A helical minibinder for spore cortex-lytic protein from Lachnospiraceae

Target, spore cortex-lytic protein (possibly one domain of it): MFSEHTQTKTAPIATSSPAAEESQPYVFYYKDGQAVSWEDVTDAWAAEAGIQKRYALTDAERLEIAQVLTAEAGGEPFAGKIAVAQCILQTCEDEGIRPDEVLRVYAYSKRRPEPTQEALEAVQDVFDFGIVATTEPIKYFYAPALTDSEWHESQIYVMTINGHRFFKEATE
Starting minibinder: QEEEEEEEITEEEFKEAQEKAIELRDKLLELIQKFQFSDDEELRAEYDEIKKEYIKVKEKIMRYKKKNQ

This is the structural model for those sequences.
């Protein structure tokens, strides 16, 4: 029996290097069930309104993220689902990659249960409306009741929500 | 006021909406950070109520931007 299950390997795609080249995710805001394109929202307005950048999700991406939240945090309170979705979004923004790649690279659950309504709502709140569990850029989490993680504990602890401890990336 | 819901949004109303969006965003954050238990229906109801207002304010901001910028 060996446990090789860590959310990140020895060489995570943690990059303090830079802005993605030219292909930035567009931030959309929600209106009447429709995402609104980035061109309708200037950076100045978003910053002034305290609205964070958001990814535009396809229907397939929205469903998959909600399924992963259900698998990872189905028994967690709503705030915990928000925080996990925030971690996924933070990674999308940091790495300039889409959610499906985040889920694979960062070893999120491969289970795809029927998503709960709370999970669907958490995805919407985080990705569409910019709602966050914290202003800190949380990116990693684990459940200490299920495993020990020296790697997670080496990151910068931010908060605990029920069964999960959440961390932002340690930048020396 | 609510009577002018059929009227166009003025620049002053737009700036008020931007300030309100920030205020509501901060309230939502505060409520989420108070969630330390799995089962607080009162906090969730308050969250849902404030979220509805937040979305309404964001829609007002978007409507103004589409027409004036």
């Amino acid at each position: 029996m060996f446990s090789e299950h860590t959310q990140t390997k020895t060489a995570p795609i943690a990059t303090s290097s830079p802005a993605a080249e030219e292909s930035q995710p567009y931030v959309f805001y929600y209106k009447d069930g429709q995402a609104v394109s980035w061109e309708d929202v200037t950076d100045a307005w978003a910053a002034e309104a305290g609205i964070q950048k958001r990814y535009a999700l396809t229907d397939a991406e929205r469903l998959e993220i909600a399924q992963v939240l259900t698998a990872e945090a189905g028994g967690e309170p709503f705030a915990g689902k928000i925080a996990v979705a925030q971690c996924i979004l933070q990674t999308c923004e940091d790495e300039g990659i889409r959610p499906d790649e985040v889920l694979r690279v960062y070893a999120y659950s491969k289970r795809r249960p029927e998503p709960t309504q709370e999970a669907l709502e958490a995805v919407q709140d985080v990705f569409d409306f910019g709602i966050v569990a914290t202003t800190e850029p949380i990116k990693y989490f684990y459940a200490p009741a299920l495993t020990d993680s020296e790697w997670h504990e080496s990151q910068i602890y931010v908060m605990t929500i029920n069964g999960h401890r959440f961390f932002k990336e340690a930048t020396e | 006021q609510e009577e002018e819901e059929e009227e166009e949004i003025t620049e002053e109303e737009f700036k008020e909406a931007q300030e309100k969006a920030i205020e509501l965003r901060d309230k939502l954050l505060e409520l989420i950070q108070k969630f330390q238990f799995s089962d607080d229906e009162e906090l969730r109801a308050e969250y849902d109520e404030i979220k509805k207002e937040y979305i309404k304010v964001k829609e007002k901001i978007m409507r103004y931007k589409k027409k004036n910028q």

The structures and binding changes described here are what a computational model predicts; none of them was measured.

1. The first variant changed Leu29 to Asp and Glu59 to Phe, and the pair was predicted to diminish binding greatly. In the starting design, Leu29 on helix 1 packed against the target's Val132 and Thr134, while Glu59 on helix 2 had no steady contact. With both edits the model no longer settled on a trustworthy placement, so no new contacts can be read. Putting a negative charge where Leu29 had met a largely nonpolar patch is a likely cause, but the edits were not separated. The starting design stayed the best design so far.

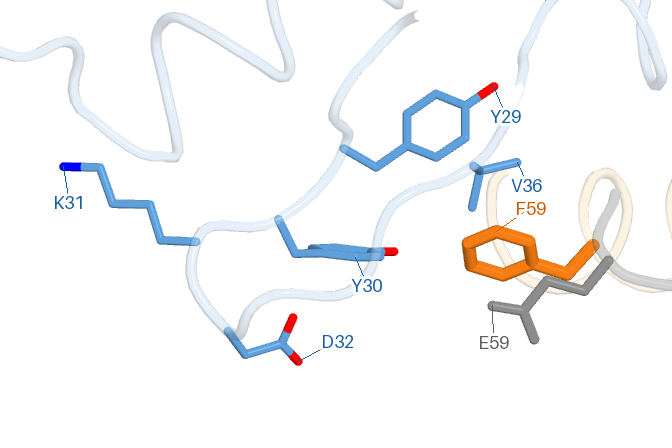
Close-up of Glu59 to Phe, with the old side chain in gray, the new one in orange and target residues Tyr29, Tyr30, Lys31, Asp32 and Val36 in blue. Throughout, dashed lines are the polar contacts of just the one model drawn; the text goes by what most predictions agree on, which may be fewer bonds.

2. The next variant changed Tyr47 to Arg, which was predicted to weaken binding by a wide margin. Tyr47, on helix 2, had packed on the target's Phe78 and Ile131 and hydrogen-bonded to Asp125. The variant gave no reliable pose. Arg could in principle pair with Asp125, but it lacks the aromatic ring that Tyr offered to Phe78 and Ile131, which may be why it was a poor substitute. The edit was dropped.

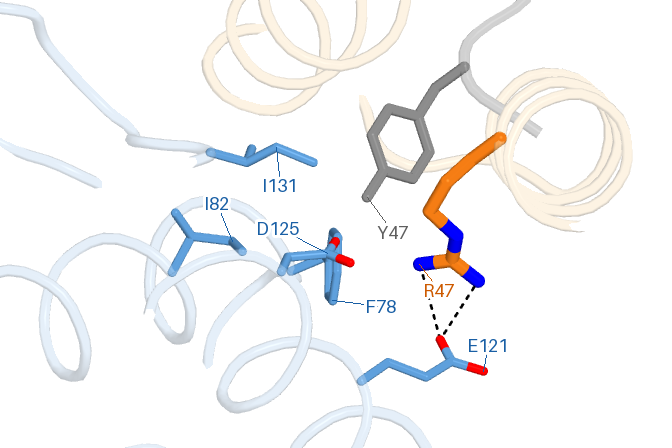
Close-up of Tyr47 to Arg, with target residues Phe78, Ile82, Glu121, Asp125 and Ile131.

3. Ile22 to Ala left predicted binding about where it was. Ile22, on helix 1, had packed on the target's Ala49; the smaller Ala made no steady contact, and the binder shifted in its pose. The likely reading is that this one contact contributed little. With no gain to carry forward, the starting design remained the reference.

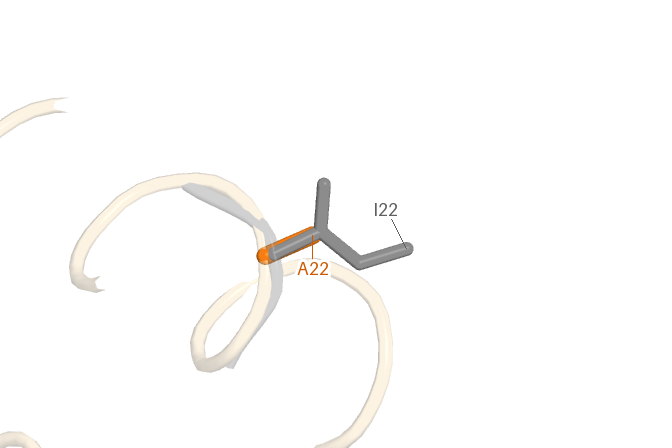
Close-up of Ile22 to Ala, with the old binder laid onto the new pose and no target residue near enough to be drawn.

4. Arg44 to Val was predicted to diminish binding. On helix 2, Arg44 had packed on the target's Phe78 and formed salt bridges with Glu118 and Glu121. Val44 held no steady contact, and the pose moved. An uncharged side chain cannot pair with those two acids, which probably accounts for the loss. Arg44 was kept.

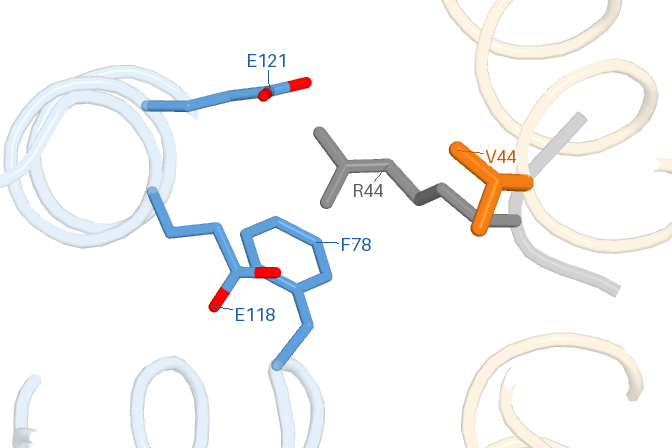
Close-up of Arg44 to Val, with target residues Phe78, Glu118 and Glu121.

5. Glu59 to Asp, tried alone, was also predicted to diminish binding. Neither the old nor the new side chain touched the target steadily, and both carry a negative charge. The pose shifted, but the contacts do not explain the result. The best design so far was unchanged.

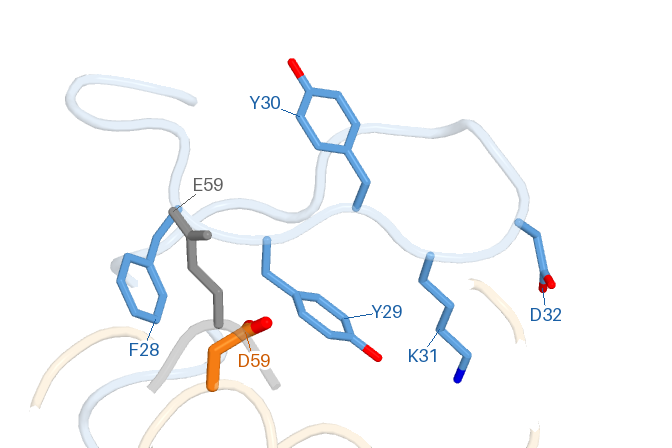
Close-up of Glu59 to Asp, with target residues Phe28, Tyr29, Tyr30, Lys31 and Asp32.

6. This variant combined Ile32 to Arg with Gln33 to Ser, and was predicted to cost a large share of binding. Ile32, on helix 1, had packed among the target's Ala79, Ile82 and Ala133, while its neighbor Gln33 only grazed Ala133. The model found no dependable pose for the variant. A long, charged Arg is a poor match for those nonpolar residues, a plausible reason, though the Ser edit was never tested apart. Neither edit was kept.

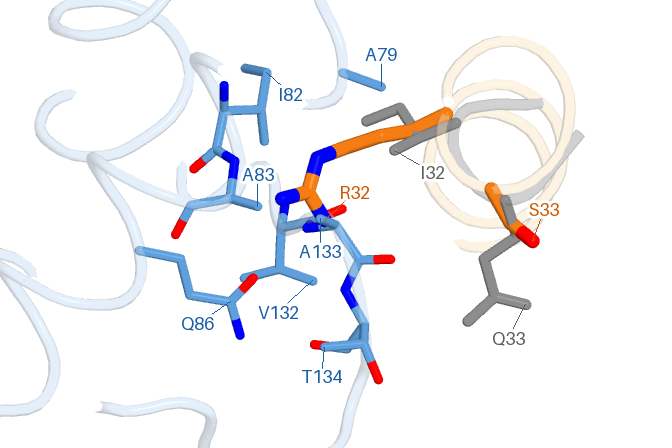
Close-up of Ile32 to Arg and Gln33 to Ser, laid onto the earlier design's pose, with target residues Ala79, Ile82, Ala83, Gln86, Val132, Ala133 and Thr134.

7. Ala21 to Arg was predicted to make almost no difference. Position 21, on helix 1, had no steady target contact before or after, even with the much larger, charged side chain. The pose shifted, and Phe35 gave up its packing on the target's Ala79. Position 21 seems to tolerate the change, and the edit was not carried forward.

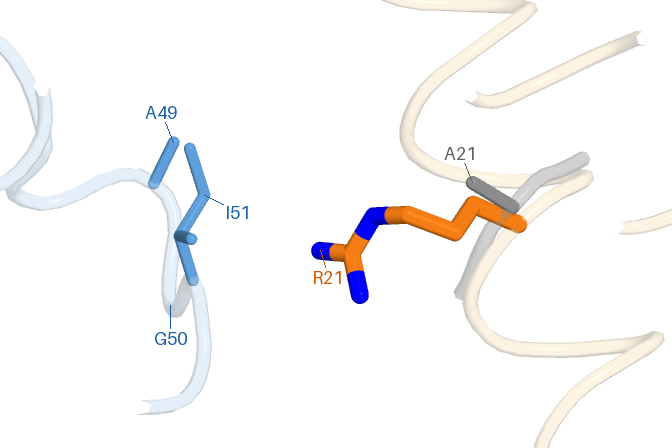
Close-up of Ala21 to Arg, with target residues Ala49, Gly50 and Ile51.

8. Arg25 to His and Gln36 to Ala, made together on helix 1, were predicted to boost binding. The side chain of Arg25 had hydrogen-bonded to the backbone of the target's Gly50; that of His25 bonded instead to the backbone of Gly130. Gln36 had no steady contact, whereas Ala36 lightly touched Ala79, Ile161 and Asn162. A small nonpolar residue may suit the ground near Ile161 better than a polar one, but the two edits cannot be credited separately. Both were carried forward in the new best design.

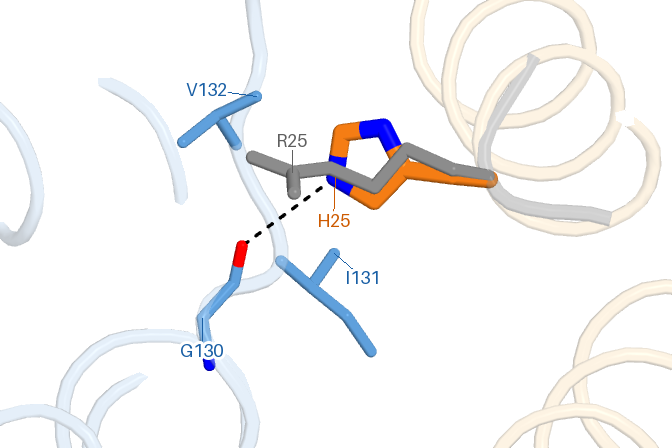
Close-up of Arg25 to His, with the old binder laid onto the new pose and target residues Gly130, Ile131 and Val132.

9. Met62 to Asp was predicted to boost binding further. In the design it was built on, Met62 on helix 2 only skimmed the target's Gly50, Ile51 and Gln52, and Asp62 made no steady contact at all. The changes lay elsewhere: the pose shifted, Phe14 packed on Thr42, Gln18 and Ala21 packed on Trp45, and the binder's Asp48 no longer sat close to the like-charged Glu121. Easing that repulsion may have helped. Asp62 was carried forward.

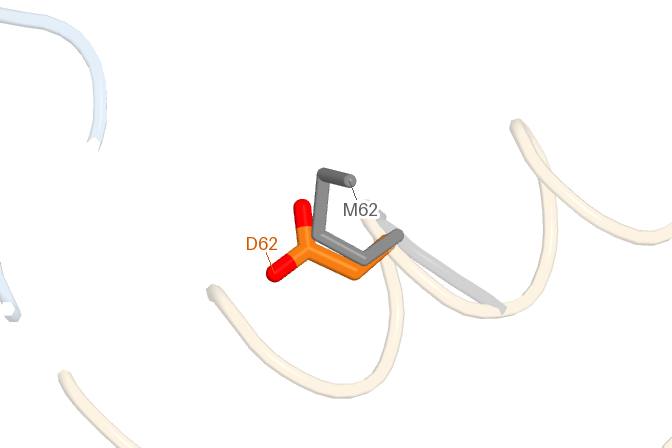
Close-up of Met62 to Asp, with the old binder laid onto the new pose and no target residue near enough to be drawn.

10. Phe35 to Leu and Ala36 to Glu were together predicted to diminish binding. Phe35 had packed on the target's Phe78, but Leu35 only brushed Ala79. Glu36 made more contacts than Ala36, reaching Ala79, Met159 and Ile161. Meanwhile His25 lost its bond to Gly130, and Ile22 and Leu29 lost packing on Ala49 and Ala133. A charged group among nonpolar neighbors is one likely drawback, though the share of each edit is unknown. Phe35 and Ala36 stayed.

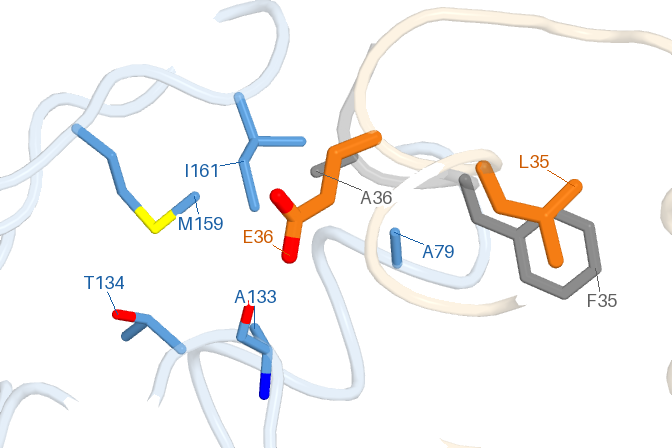
Close-up of Phe35 to Leu and Ala36 to Glu, with the old binder laid onto the new pose and target residues Ala79, Ala133, Thr134, Met159 and Ile161.

11. Gln18 to Glu, paired with Leu28 to Phe, was predicted to weaken binding. Gln18 had packed on the target's Trp45, and Glu18 lost that contact. Phe28 still packed on Ile131, as Leu28 had. His25 and Lys51 gained contacts with Phe129, but Phe14, Ala21 and Ile22 let go of Thr42 and Trp45. The added bulk of Phe28 may have disturbed the fit, but the pair leaves this open. The best design so far did not change.

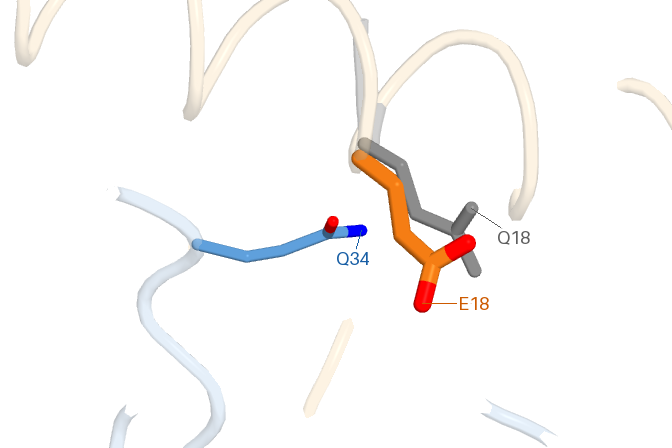
Close-up of Gln18 to Glu, with the old binder laid onto the new pose and target residue Gln34.

12. Lys58 to Leu and Lys65 to Ile, both on helix 2, were together predicted to diminish binding. Lys58 had lightly touched the target's Ile51 and Phe129; Leu58 packed on Phe129. Lys65 had formed a salt bridge with Asp43, packed on Thr42 and hydrogen-bonded to Trp38 through its own backbone, whereas Ile65 only packed on Trp45. Losing the charge pairing with Asp43 probably hurt, and Asp48 again sat near Glu121. Both lysines were retained.

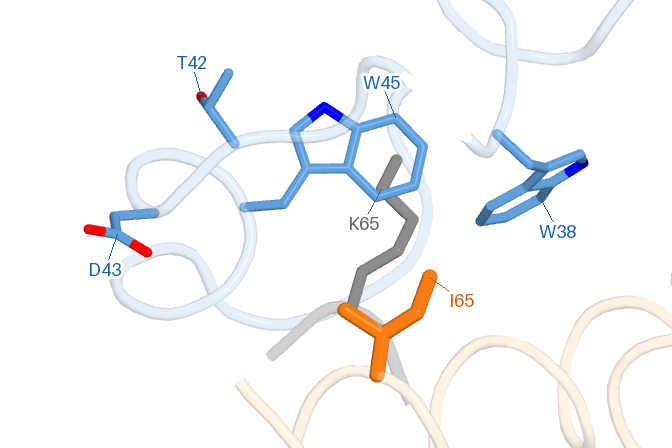
Close-up of Lys65 to Ile, with target residues Trp38, Thr42, Asp43 and Trp45.

13. Lys51 to His with Ile55 to Val was predicted to diminish binding severely. Lys51, on helix 2, had packed on the target's Asp125 and Ile131 and made a salt bridge with Asp125. His51 kept a hydrogen bond to Asp125 and packed on Phe129, and Val55 still packed on Phe129 as Ile55 had. The lost salt bridge is the likelier culprit, since His is usually less charged than Lys, but the pair was not split. The edits were set aside.

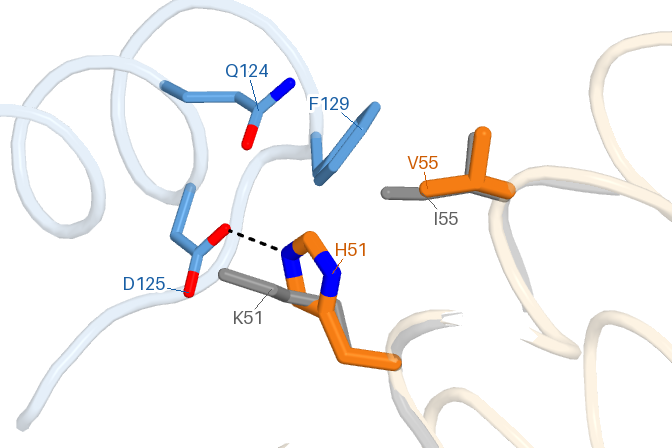
Close-up of Lys51 to His and Ile55 to Val, with the old binder laid onto the new pose and target residues Gln124, Asp125 and Phe129.

14. Arg44 to Ile and Ile55 to Met were together predicted to cut binding sharply. Arg44 had again packed on the target's Phe78 and bridged to Glu118 and Glu121; Ile44 held none of these contacts. Met55 kept the packing on Phe129. As with Val at position 44, an uncharged side chain left the two acids unpaired, the probable main loss, though Met55 may have contributed. The best design so far kept Arg44 and Ile55.

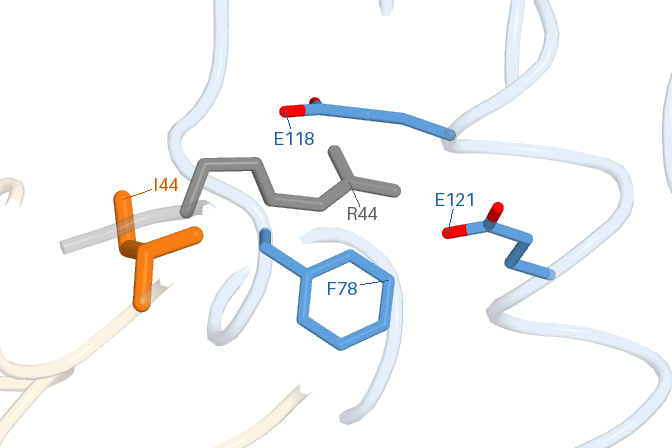
Close-up of Arg44 to Ile, with target residues Phe78, Glu118 and Glu121.

15. Phe35 to Met and Glu59 to Ala were together predicted to boost binding. Met35 touched the target's Pro77, Phe78 and Ala79 only lightly, where Phe35 had packed on Phe78. Ala59 packed on Ile51, which Glu59 had not done, and the side chains of Lys58 and Asp62 now hydrogen-bonded to the backbone of Gln52. Contacts from Phe14, Gln18 and Ala21 to Thr42 and Trp45 disappeared. Small, nonpolar Ala59 may have allowed a closer approach near Ile51, but Met35 changed too. Both edits were carried forward.

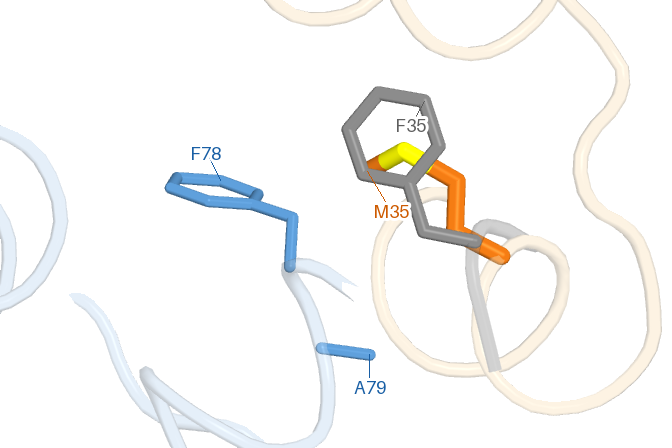
Close-up of Phe35 to Met, with target residues Phe78 and Ala79.

That last variant was the best overall, with predicted binding far better than the starting design's. It carries Arg25 to His, Phe35 to Met, Gln36 to Ala, Glu59 to Ala and Met62 to Asp.

Final design: QEEEEEEEITEEEFKEAQEKAIELHDKLLELIQKMAFSDDEELRAEYDEIKKEYIKVKAKIDRYKKKNQ

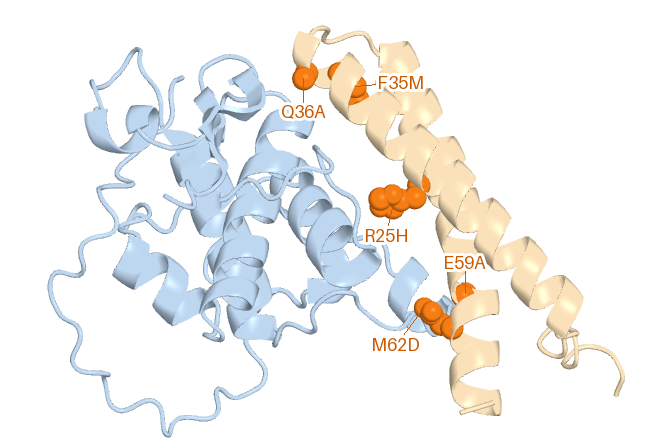
The whole final complex, with the target in pale blue, the binder in pale orange and the side chains that differ from the start as orange spheres.

What this target wants from a binder, as far as the predictions show, is a nonpolar face on helix 1 and a basic, partly aromatic face on helix 2. On helix 1, they favor Leu28, Leu29 and Ile32 against Ile131, Val132, Ala133 and the alanine and isoleucine nearby; charge at 29 or 32 appeared only in variants that fared far worse. Small Ala36 suits the ground by Ile161 better than Glu, though each test there was paired with another edit.

On helix 2, the clearest need is Arg44 facing Glu118 and Glu121: Val alone weakened predicted binding, and Ile did so in a pair. Tyr47 should stay, to meet Phe78, Ile131 and Asp125. Lys51 is favored for its salt bridge with Asp125, with some doubt because His was tried alongside another edit. Ile55 can be left as it is, since neither Val nor Met came with a gain.

Near Ile51 and Gln52, the predictions favor Ala59, Lys58 and Asp62, although Ala59 was tested only with Met35. Asp is a poor choice at 59. Contacts with Trp45 look expendable, since the final design lost several and still improved, and positions 21 and 22 tolerated the single edits tried. The main things to avoid are charge in the nonpolar patch and the loss of basic side chains opposite the target's acids.